The target was a TM2 domain-containing protein.

Target sequence: MRPELVQSFIMRYGECFDSATVIDVQNKISELDDSKFGILMTMNLQKPTIMLLIAILLGWERFFLDDIALGVIKVLTCYGIGIWWLVDIFTVTQRTYRHNYEKFNETLMFCR

Starting minibinder sequence: SREMVAAELRLTNIRIDIGEGLRAYLKEELEEAEDEFEREELEEELEVVEAALPINNNMRTIFEAALAA

Co-folded model of the target and the binder:
């Protein structure tokens, strides 16, 4: 893939990945044909800052990270009397990076 | 139980306090933003904060009514 397209992808999605993961993502998309750029740009990744805000203010971030079962249990247990809510606030960024990397790899399978 | 409702009310009040503080902070940062990308990011963040506040205010009202009964 042309460096111009790789740079555009990283400008749009770079914040969605951990810094070490960004390098891996860049290397993987550099191997793809230019025609796959459109498919990559259709991804809906979650911004870590937005997931943090949702985690703090509502505690609903698990629903956006495809942890539906745990999200339901968390709400039904009244957030574990606040302990689960606090744990999720401190872990949400890494969970968001993991979700985005899994989504990227899933999308990459359709590009190959 | 009343203990669970009281705990939920305390958590809801904390979330409201945080949300009001974040709303004020983000509005201030938005006024100072010079870059279009920074402004767009701040607006997205503010949208989330402003959407969460009425939800939490409604939850507070529900829990307060439950404790009053």
């Amino acid at each position: 893939m042309r460096p111009e397209l790789v740079q555009s992808f990283i400008m749009r999605y770079g914040e969605c990945f951990d810094s070490a993961t960004v390098i891996d993502v860049q290397n993987k998309i550099s191997e793809l044909d230019d025609s796959k750029f459109g498919i990559l740009m259709t991804m809906n990744l979650q911004k870590p800052t937005i997931m943090l805000l949702i985690a703090i203010l509502l505690g609903w971030e698990r629903f956006f990270l495809d942890d539906i079962a745990l999200g339901v249990i968390k709400v039904l247990t009244c957030y574990g009397i606040g302990i689960w809510w606090l744990v999720d606030i401190f872990t949400v960024t890494q969970r968001t990076y993991r979700h985005n990397y899994e989504k990227f790899n899933e999308t990459l399978m359709f590009c190959r | 139980s009343r203990e669970m409702v009281a705990a939920e009310l305390r958590l809801t009040n904390i979330r409201i306090d945080i949300g009001e503080g974040l709303r004020a902070y983000l509005k201030e940062e938005l006024e100072e933003a010079e870059d279009e990308f920074e402004r767009e990011e701040l607006e997205e963040e503010l949208e989330v904060v402003e959407a969460a506040l009425p939800i939490n205010n409604n939850m507070r009202t529900i829990f307060e009514a439950a404790l009053a009964a």

All structures and binding effects described here were computed, and only experiment could confirm them.

The first candidate combined L11M, R15H and M59F. On the binder's first helix, L11 had touched target G82 and W85, and R15 target L57, Y79 and W85; M59, on the second, had no steady partner. The candidate was a better predicted binder and became the working design. M11 additionally reached target Y79, and F59 met target W60. H15 kept the arginine's partners, added target L58 and hydrogen-bonded to the backbone of target L57. A compact ring may have suited this nonpolar patch better than a long, charged chain, although the three contributions could not be separated.

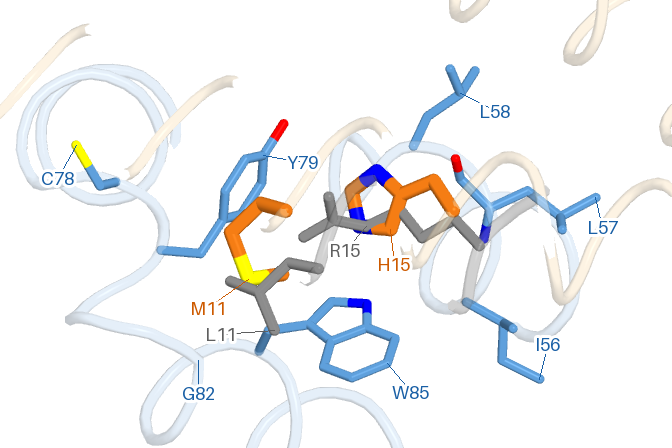
R15H and L11M near target L57, Y79 and W85, with old side chains gray, new ones orange and target residues blue. Only one of the repeated predictions is pictured each time, with dashes for its possible hydrogen bonds; the text goes by what most predictions agree on, which may be fewer bonds.

M4Q and L22A altered first-helix residues resting on target C78 and L57, respectively. The calculation strongly disfavored the pair. No reliable binding geometry emerged, so the loss of hydrophobic contact was only a plausible explanation.

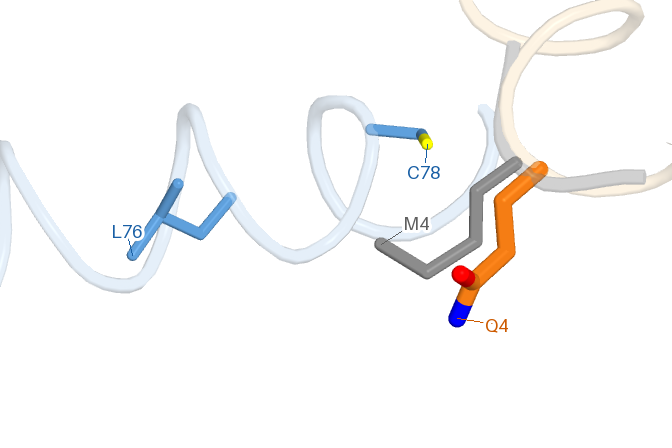
M4Q, overlaid on the earlier pose, beside target L76 and C78.

The next candidate carried A7Y and V49L, where the alanine had touched target C78 and the second-helix valine target L57. It was a much poorer predicted binder. Its position on the target was uncertain, perhaps because one or both larger side chains lacked room.

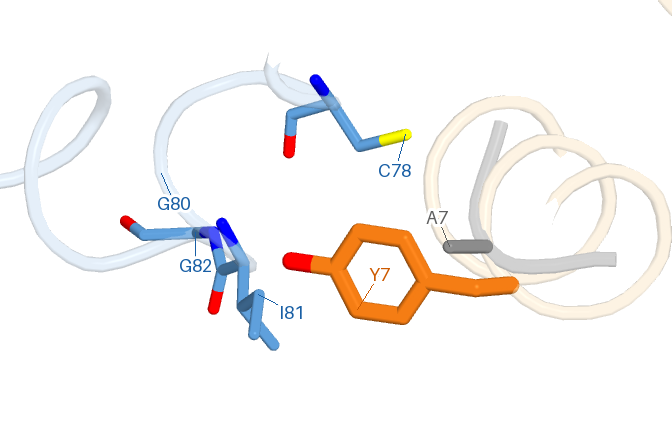
A7Y, overlaid on the earlier pose, near target C78, I81 and G82.

L26F changed a first-helix leucine that made no lasting target contact. The mutation was expected to enhance affinity and was carried forward. F26 lay against target L53, suggesting that the larger ring bridged a gap to this nonpolar side chain that leucine had left open.

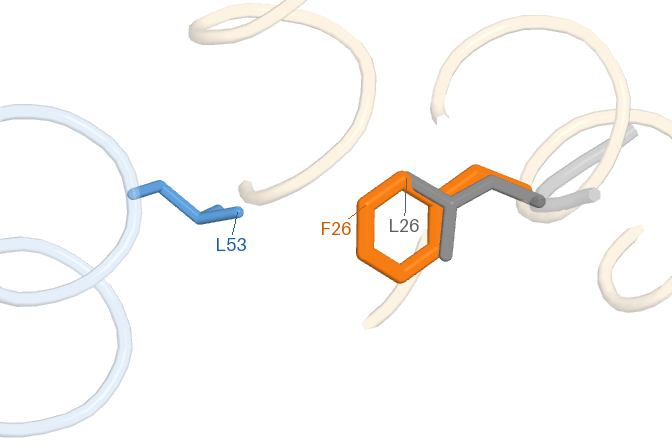
L26F beside target L53.

M11L and I55S replaced a methionine contacting target Y79, G82 and W85 and a second-helix isoleucine contacting target L58 and W60. Together they were expected to reduce affinity sharply. The complex could not be modelled with confidence; a small, polar serine may have covered its hydrophobic partners poorly, and the leucine may also have contributed.

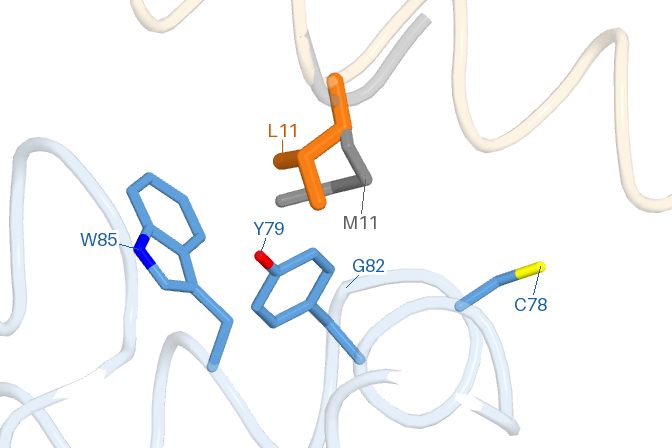
M11L, overlaid on the earlier pose, among target C78, Y79, G82 and W85.

I14Y and L22Y put tyrosines at first-helix positions that had touched target W85 and L57, respectively. The result was a far poorer predicted binder, with no dependable placement. Bulky rings bearing hydroxyl groups may have fitted badly where aliphatic chains had sat.

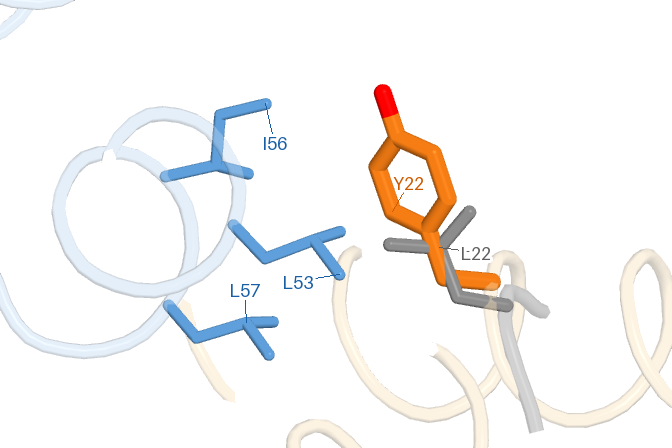
L22Y near target L53, I56 and L57.

E8H and K27R also lay on the first helix, where E8 had rested on target C78 and K27 had no regular partner. This candidate was favored by the calculation and became the working design. H8 retained target C78 and hydrogen-bonded to the backbone of target V75, while R27 remained unengaged. The new bond was the likelier source of the gain, which came even though binder M4 and I14 lost their contacts.

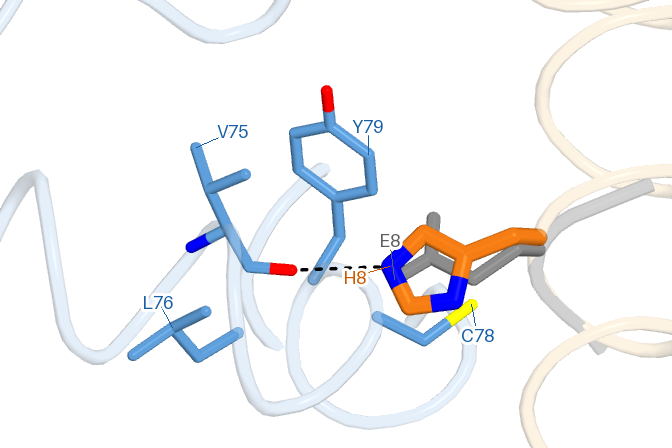
E8H beside target V75 and C78.

A7M, M11L and F59H came next. Binder A7 had touched target C78, M11 now spanned target C78, Y79, G82 and W85, and F59 lay on target W60. The combination was a poorer predicted binder. M7 reached target I81 and H59 stayed on W60, but L11 kept only Y79 and W85. Binder H15 also lost its contacts with target L58 and Y79 and a hydrogen bond it had acquired to W85, so looser central packing was a possible cause.

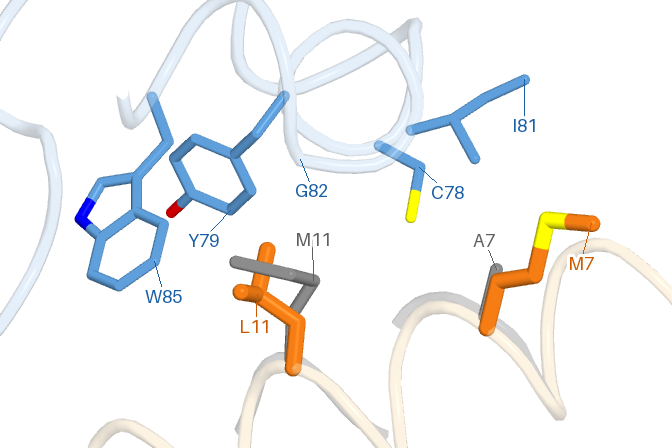
M11L and A7M among target C78, Y79, I81, G82 and W85.

H15M and V49Y exchanged the histidine hydrogen-bonded to target L57 and W85 and a valine touching target L53 and L57. A large reduction in affinity was expected. No trustworthy pose was found, but methionine could not have supplied the same hydrogen bonds, and tyrosine may have crowded the valine's site.

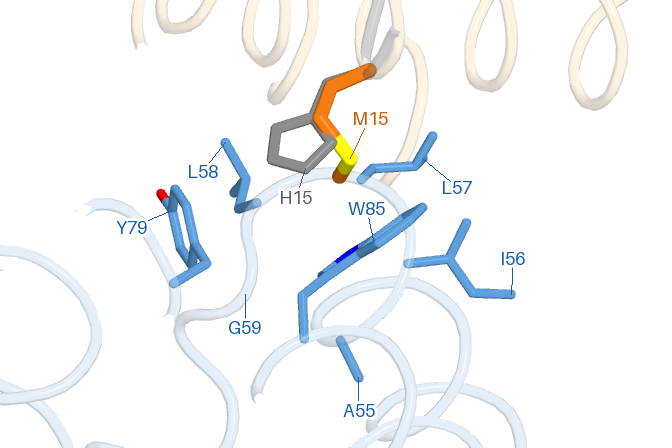
H15M, overlaid on the earlier pose, near target L57, L58, Y79 and W85.

In the candidate bearing I18W and V48W, the original isoleucine had contacted target I56, L57 and W85, and the valine target I50. These mutations were heavily disfavored by the calculation. The binding mode was unresolved, possibly because tryptophan was too large for at least one site.

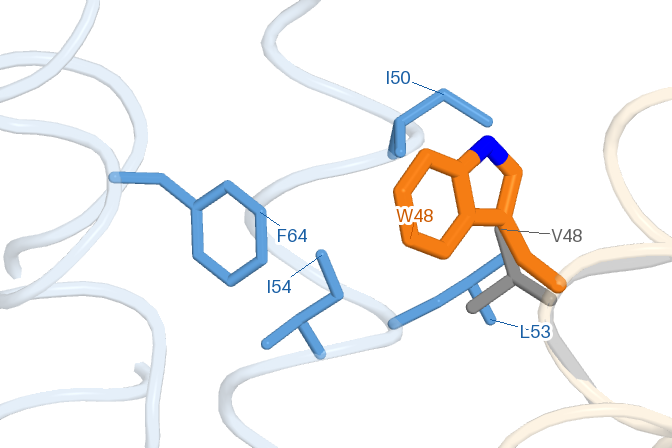
V48W, overlaid on the earlier pose, near target I50, L53 and I54.

H8F and F26L replaced the histidine engaging target V75 and C78 and the phenylalanine on target L53. This was a much poorer predicted binder. F8 still touched target C78 but could not hydrogen-bond to V75, L26 made no steady contact, and binder H15 lost its bond to target W85. The decline probably reflected these losses, in keeping with the earlier benefit of L26F alone.

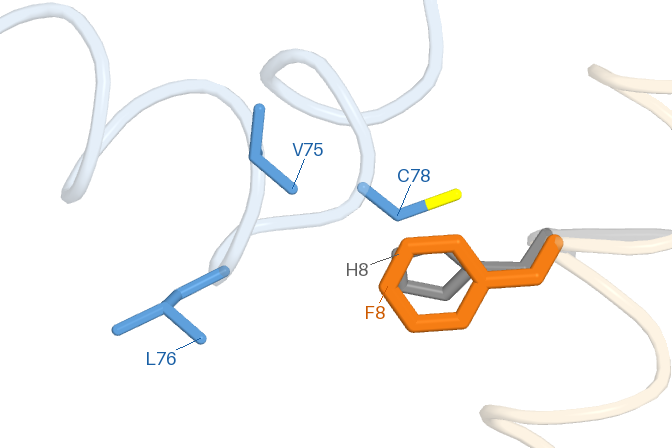
H8F beside target V75, L76 and C78.

M11L was then paired with E44N. The methionine had lain against target C78, Y79, G82 and W85, while E44, on the second helix, touched target I50 and formed a salt bridge with target K47. The calculation disfavored the pair. L11 again kept only Y79 and W85, N44 merely grazed the glutamate's partners, and binder H15 lost target L58 and Y79. Reduced packing, the missing charge pair or both could have been responsible.

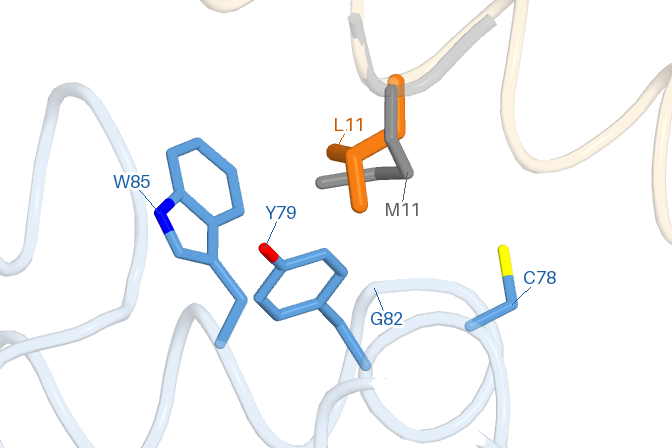
M11L among target C78, Y79, G82 and W85.

I18L and P54Q changed the isoleucine contacting target I56, L57 and W85 and a second-helix proline with no stable target contact. They were expected to enhance affinity and entered the working design. L18 kept only I56 and W85, and Q54 gained no partner, so the contacts did not explain the result. Removing proline, which interrupts helical hydrogen bonding, may have steadied the binder.

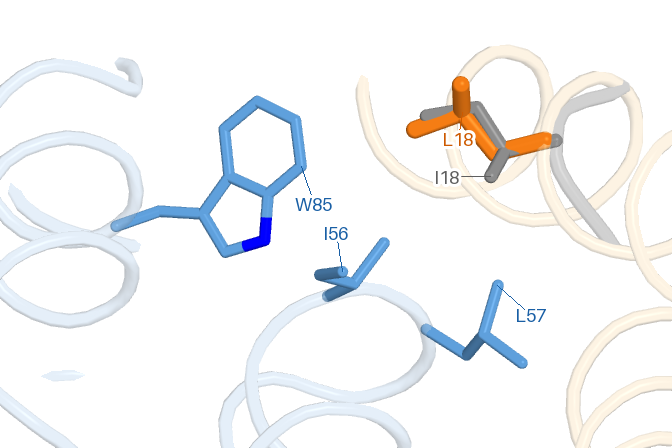
I18L near target I56, L57 and W85.

A7S and M11L altered two residues that shared target C78, the methionine also covering target Y79, G82 and W85. The calculation disfavored them by a wide margin. S7 scarcely reached C78, and L11 lost both C78 and G82. Binder H15 gave up target Y79 and its bond to W85, and binder L18 lost target I56, suggesting a disturbance that spread along the helix.

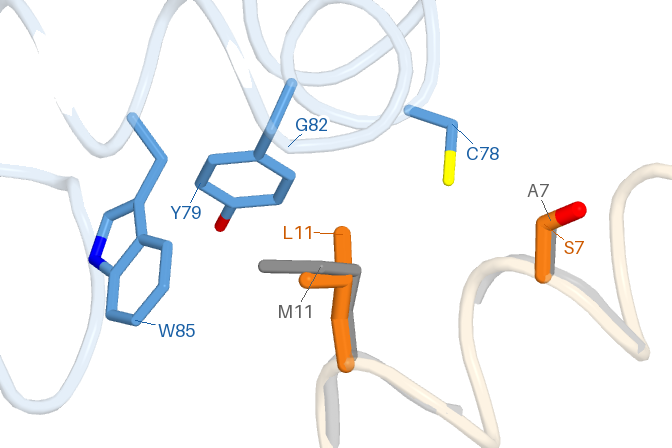
M11L and A7S among target C78, Y79, G82 and W85.

A7E, L18N and V48L affected an alanine on target C78, a leucine on target I56 and W85, and a valine on target I50. The candidate was a far poorer predicted binder and could not be placed reliably. Burying charged or polar groups against nonpolar partners may have been costly, though an effect of L48 could not be excluded.

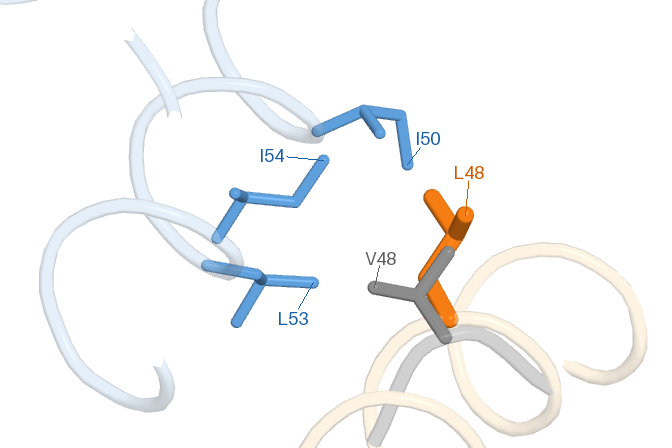
V48L, overlaid on the earlier pose, near target I50, L53 and I54.

F26Y and E44K modified the ring on target L53 and the glutamate engaging target K47 and I50. Expected affinity was essentially unchanged, and the working design was retained. Y26 still met L53, K44 had no steady partner, and binder V48 gained contact with target L53. The salt bridge was therefore perhaps dispensable, unless other changes offset its loss.

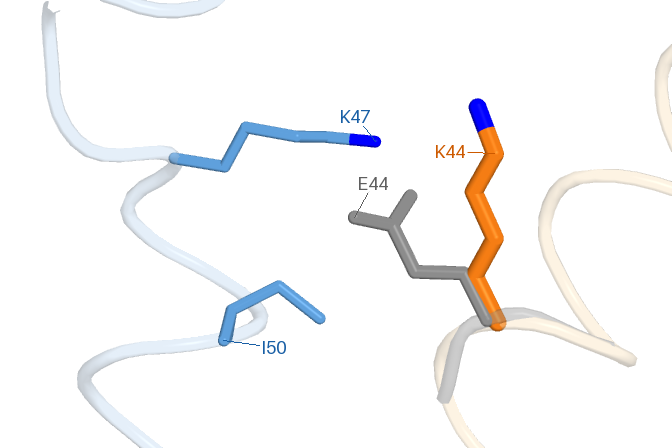
E44K beside target K47 and I50.

The best design overall carried E8H, L11M, R15H, I18L, L26F, K27R, P54Q and M59F. It was a far better predicted binder than the starting design, and its interface was modelled with confidence.

Final sequence: SREMVAAHLRMTNIHIDLGEGLRAYFREELEEAEDEFEREELEEELEVVEAALQINNNFRTIFEAALAA

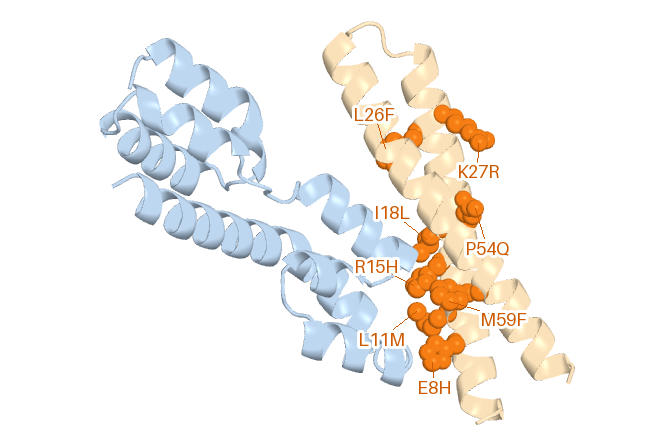
The whole final complex, with the target pale blue, the binder pale orange and side chains differing from the start as orange spheres.

Taken together, the predictions favored a closely fitted hydrophobic face with a few hydrogen bonds to the target backbone. On the binder's first helix, this meant histidines at positions 8 and 15, bonded to target V75 and L57, and methionine at 11, reaching across target C78, Y79, G82 and W85. Around them sat a small alanine at 7, aliphatic residues at 14, 18 and 22, and an aromatic ring at 26 against target L53, the only improvement tested in isolation. On the second helix, V48, V49, A52, I55 and F59 covered target I50, L53, L57, L58 and W60, while binder N56 made another bond to the backbone of target L57. A helix without proline at 54 may have helped, whereas the salt bridge at 44 appeared less important.

The calculation disfavored candidates that put bulky aromatics at binder positions 7, 14, 18, 22, 48 or 49, placed polar residues at 7, 18 or 55, or replaced either histidine with a nonpolar side chain, as well as every candidate that restored leucine at 11. Because these mutations always came with others, each was a reason for caution rather than an established individual effect.